Swaps in a nanobody designed against a bacterial DNA-binding protein

The target, a DNA-binding protein from bacteria: MVLTDKNNVIEALSALAEREKIPSATFFGIGFAGVATFGFYDFDDKVFIPKTYNNMELASLTGSIAWQNGKPSIHAHGTTTGADYVASGGHILDLEVGTGSIEITILRHEQKLERKIDPAIQANVLQVR

The starting nanobody: QVKLEESGGGLVQAGGSLRLSCAASGSLFRFLNMGWFRQAPGKEREFVADILLGGGLTYYADSVKGRFTIYRDNYKNTVYLQMNSLKPEDTAVYYCNAQDSSGFASYWGQGTQVTVSS

Computed backbone of the complex, before any changes:
Amino acid sequence: MVLTDKNNVIEALSALAEREKIPSATFFGIGFAGVATFGFYDFDDKVFIPKTYNNMELASLTGSIAWQNGKPSIHAHGTTTGADYVASGGHILDLEVGTGSIEITILRHEQKLERKIDPAIQANVLQVR
Amino acid sequence: QVKLEESGGGLVQAGGSLRLSCAASGSLFRFLNMGWFRQAPGKEREFVADILLGGGLTYYADSVKGRFTIYRDNYKNTVYLQMNSLKPEDTAVYYCNAQDSSGFASYWGQGTQVTVSS
């Protein structure tokens, strides 16, 4: 999958999962991000602390497609670098293509996988048997 | 913590319309997928509609397609569900849901009752 022209990566992956009936997948990508927002989870306040970067190289994108509550669950982490080659990254809250492209390789799996909140560890855990 | 406050529920005659609203607290709204679920008495909670963080993509349960419309206003931190051509089987408590794309951060409203009389 190759995305251009301000396409939203999270929306594109979700649409693909619905359209192609993807049971589960692993994906990775590279390219140029117009907007990348990472989130660091604050367990005390139970919210992500967001940080947004603009016009950055997308040095890595890694994640999985699963299902939760009847809809796609896109779990993505990534790394951006700028002109100073300093890397920043983590959990992706939002990712948008800029003037370049983001190319994403998607490996479809046969088994439908779901995510479920595990209250004992306060995490959204991929359910694998 | 993101708090969700639903409003707009009530009693309506079959064939009528209602608009549900869900206002979200905090600055994270634009990074969240927003959705509506419903639960009728004695039934499991079921998906109704979803609108992704970018606002360009919406999804609907088959039972509501063509009758319900979800939309969001990022300035007001609010998601709406316009419900037209209501049927008695649409009677349920409607819950607003907000999630990041992974579902790790997930927030629910308290619910608003919709009752459709025949």

Numbering runs sequentially along each chain, not by an antibody scheme. The nanobody's CDR2 lies against a target helix carrying I10, E11, A15 and E18. CDR1 covers target T37, P50 and L93, while CDR3 pairs with the target strand at I74 and reaches an aromatic patch around Y41 and F48.

Structures and outcomes here are computed, not measured. Each swap's effect is inferred from how a structure predictor rates the interface, relative to the best design so far (the baseline).

L53T+S101K is predicted to bind far more weakly. In the baseline, binder L53 rests against target I10 and D94, and binder S101 hydrogen-bonds to the backbone of target I74. The variant cannot be placed reliably, and neither swap can be blamed alone.

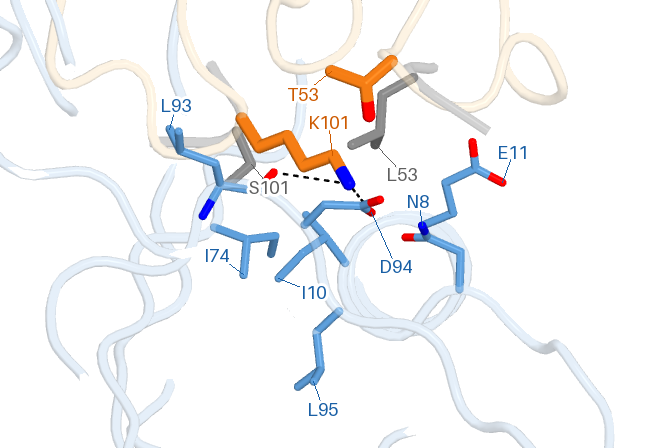
L53T+S101K near target I10, I74 and D94, with old side chains in gray, new ones in orange and target residues in blue. These views use one predicted model apiece and draw its polar contacts as dashes; the text goes by what most predictions agree on, which may be fewer bonds.

L57V is superior by the score and becomes the baseline. Leucine at this CDR2 position touches target E11 and A15, whereas valine touches only E11. A shorter side chain may sit more comfortably against the helix, though the contacts show no obvious gain.

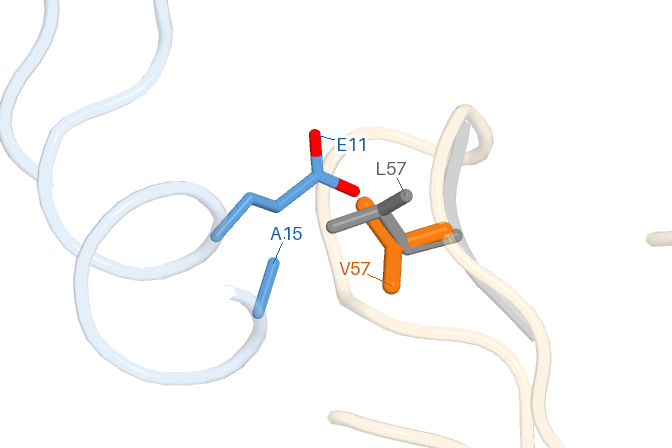
L57V beside target E11 and A15.

With F31R+Y107L, the modelled interaction gets much weaker. In CDR1, arginine forms a salt bridge with target D94 but gives up the phenylalanine's contacts with P50 and L93. In CDR3, leucine cannot make the tyrosine's hydrogen bond to the backbone of target K46. Either swap could be responsible, and the new salt bridge does not rescue the pair.

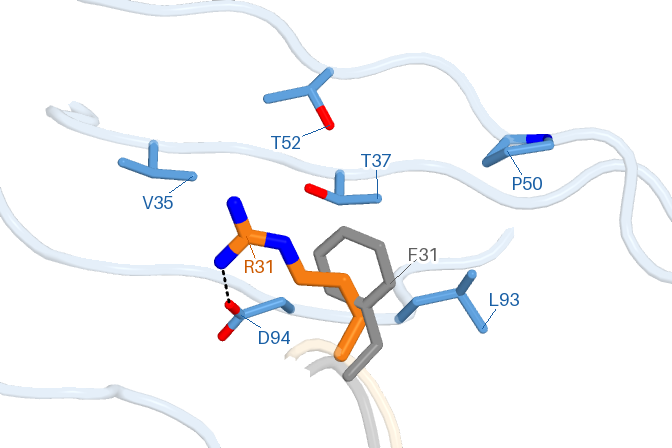
F31R among target T37, P50, L93 and D94.

G103L is predicted to destabilize the complex severely. This CDR3 glycine only grazes target Q68, I117 and N124, yet with leucine there is no trustworthy binding arrangement. The loop probably lacks room for a bulky side chain, or needs a backbone shape that glycine adopts easily.

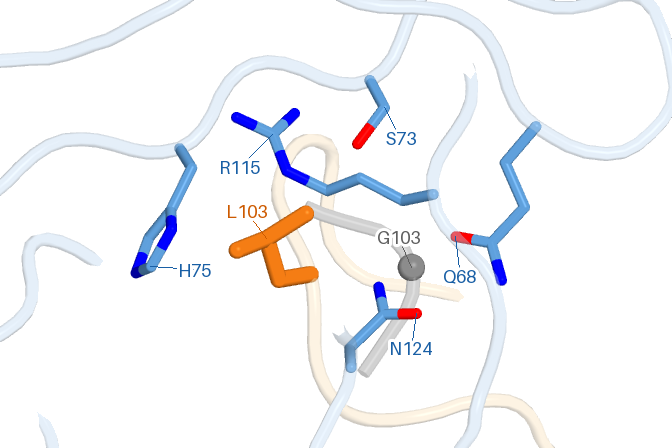
G103L laid onto the baseline's pose, near target Q68, S73 and N124.

S102F is predicted to bind more tightly and is kept. Serine at this CDR3 position leans on target H75, while the phenyl ring also reaches I74, H91, R115 and N124. The backbone keeps its hydrogen bonds to target S73 and N124 but loses the one to I74, a cost that the broader packing seems to outweigh.

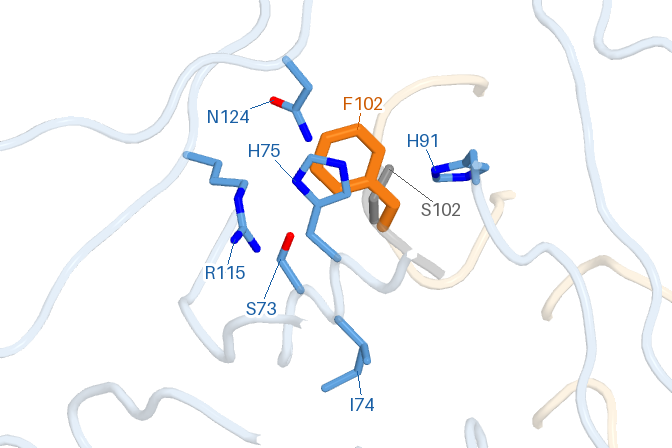
S102F with target I74, H75, H91, R115 and N124.

F102G is far inferior by the score. Glycine recovers the backbone bond to target I74 but loses all of the ring's packing, which suggests that backbone bonds cannot substitute for filling this space.

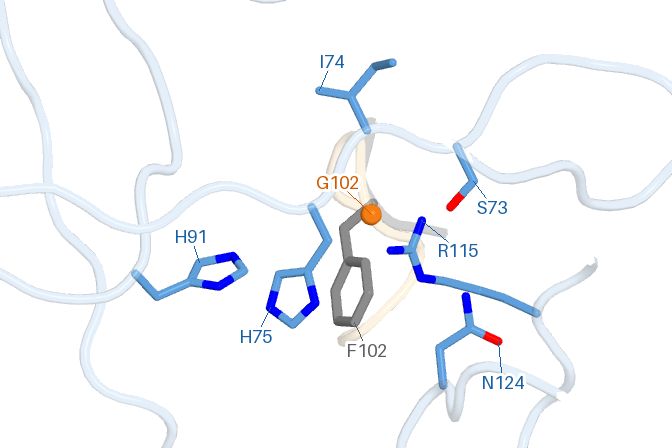
F102G with target S73, I74, H75 and H91.

For L52D+G103I, predicted binding is much weaker. In the baseline, binder L52 in CDR2 lies against target E11, and the binder's G103 backbone now bonds to target Q68 and N124. The variant has no dependable pose to inspect. Aspartate might repel E11 and isoleucine might crowd CDR3, as suspected for G103L, but their effects cannot be separated.

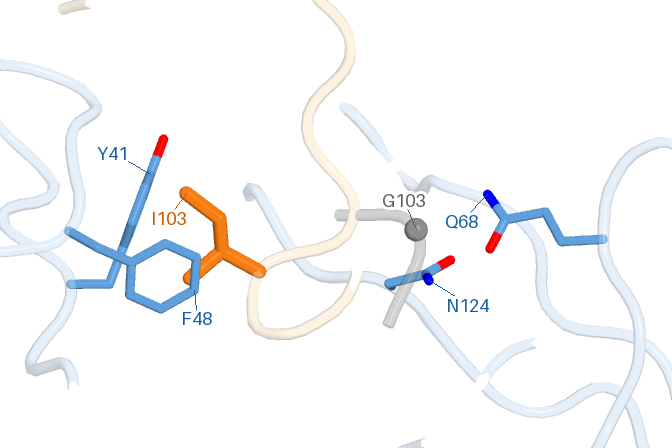
G103I laid onto the baseline's pose, near target Y41, F48, Q68 and N124.

F31H is predicted to stabilize the complex and carries forward. Histidine stays against target T37 and D94, lets go of P50 and L93, and adds a hydrogen bond to D94. A compact polar ring plausibly suits this acidic neighbor better than a purely hydrophobic one.

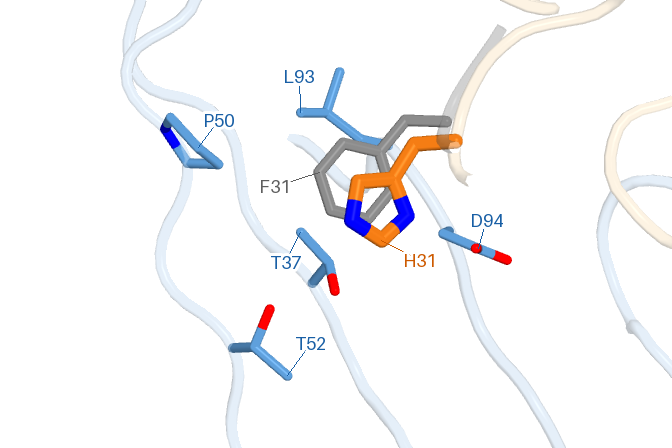
F31H among target T37, P50, L93 and D94.

S101G weakens the modelled interaction. Both residues pair their backbone with target I74, so the contacts do not explain the drop. Glycine may leave this part of CDR3 too flexible.

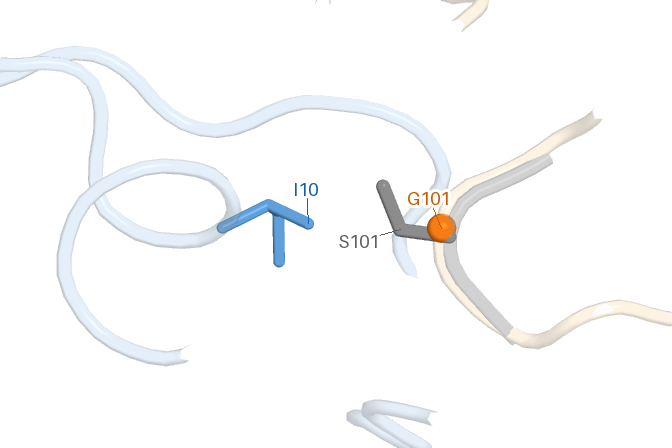
S101G near target I10.

G56R+A105V is superior by the score, and both swaps join the baseline. Binder position 56 in CDR2 still bonds through its backbone to target E11, and position 105 in CDR3 still meets target F48. The binder's V57 also gains a backbone bond to E11. Valine may cover the aromatic ring better than alanine, but neither swap can be credited separately.

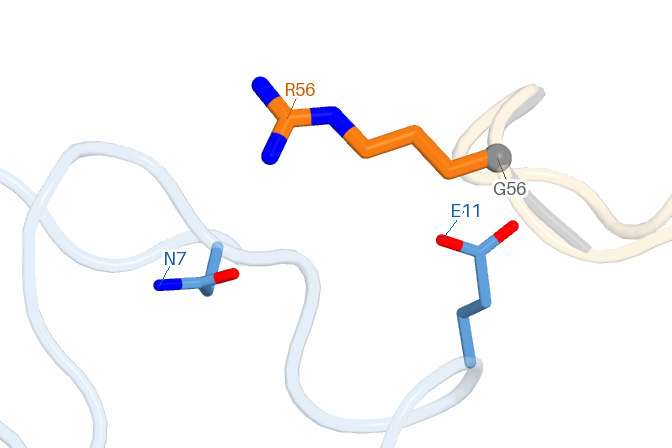
G56R near target N7 and E11.

V57L, a return to the starting residue, is predicted to bind more weakly. Both residues touch target E11 and A15 and keep the backbone bond to E11. The preference for valine thus holds in both directions, although the contacts give no reason for it.

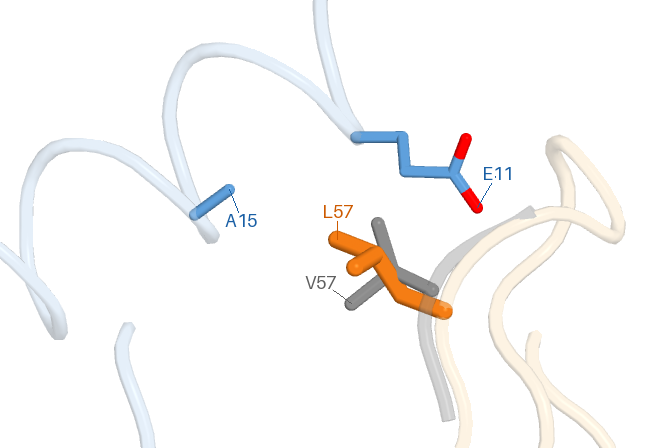
V57L beside target E11 and A15.

L53G is predicted to destabilize the complex greatly. The CDR2 leucine nestles among target N8, I10, E11 and D94, whereas glycine hardly reaches E11. Lost packing is the likely cause, since even polar residues offer carbon surfaces for a leucine to cover.

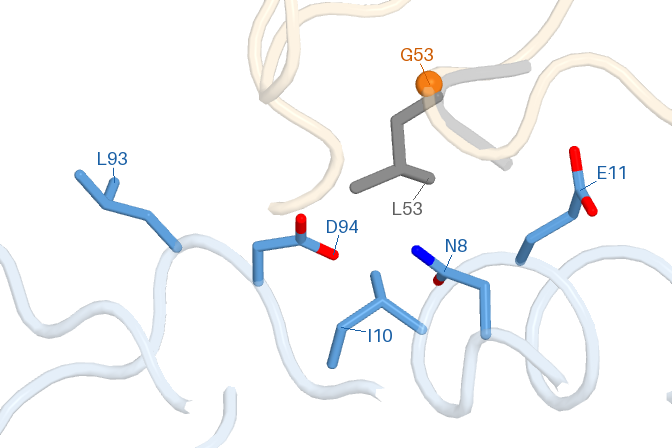
L53G among target N8, I10, E11 and D94.

With F102S, the modelled interaction gets weaker. Serine restores the backbone bond to target I74, but its packing shrinks to H75 alone. As with glycine, regaining that bond apparently does not pay for losing the ring.

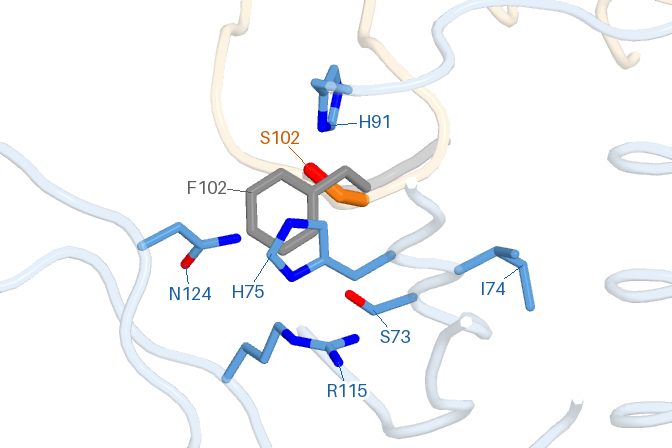
F102S with target I74, H75, H91 and R115.

G54Y is far inferior by the score. The CDR2 tyrosine keeps the backbone bond to target E11, touches N8 and hydrogen-bonds to E96. However, binder L53 loses contact with target I10, and binder V57 loses its bond to E11. The ring seems to make its own contacts by unsettling the surrounding loop.

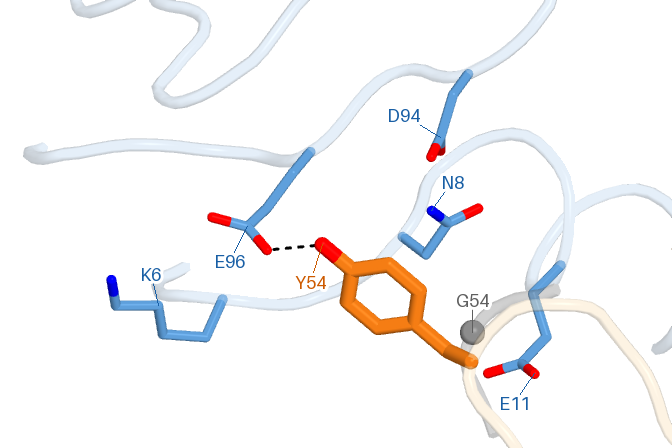
G54Y near target N8, E11 and E96.

R56Q leaves predicted binding about the same, so arginine stays. Either residue bonds to target E11 through its backbone, suggesting that the positive charge matters little here.

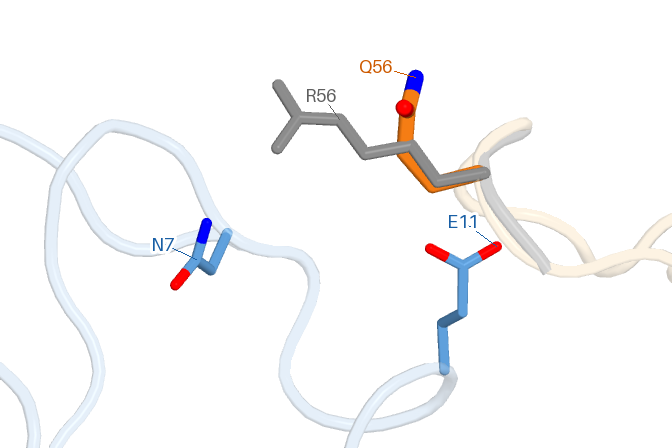
R56Q near target N7 and E11.

The best design overall carries F31H+G56R+L57V+S102F+A105V. It has a confidently modelled interface and is predicted to bind far more tightly than the starting nanobody.

Its sequence: QVKLEESGGGLVQAGGSLRLSCAASGSLFRHLNMGWFRQAPGKEREFVADILLGGRVTYYADSVKGRFTIYRDNYKNTVYLQMNSLKPEDTAVYYCNAQDSFGFVSYWGQGTQVTVSS

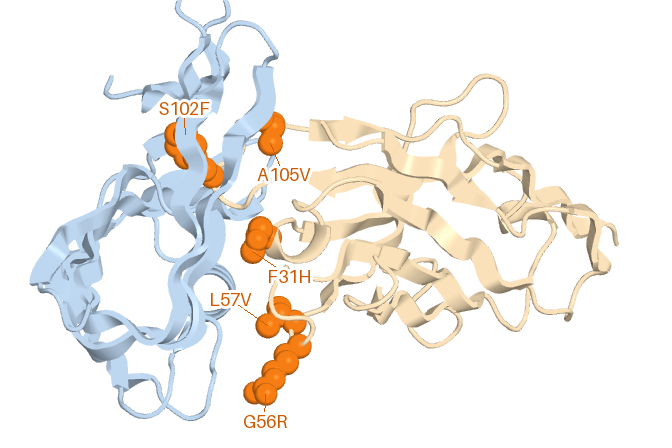
The whole final complex, with the target in pale blue, the binder in pale orange and side chains that differ from the start as orange spheres.

Against this target, the predictions favor a CDR2 whose backbone at positions 54 to 57 hydrogen-bonds to target E11. That loop does best with leucine at 53 for packing, glycine at 54 and a compact valine at 57, while 56 accepts arginine or glutamine. In CDR1, they favor histidine at 31, a ring that can hydrogen-bond to target D94.

In CDR3, they favor serine at 101 along target I74, an aromatic ring at 102 against target H75, H91 and R115, and glycine at 103. Binder F104 and V105 supply hydrophobic cover for target F48, though neither is tested alone. The changes to avoid are adding bulk at binder positions 54 or 103 and trimming 53, 101 or 102 down to glycine.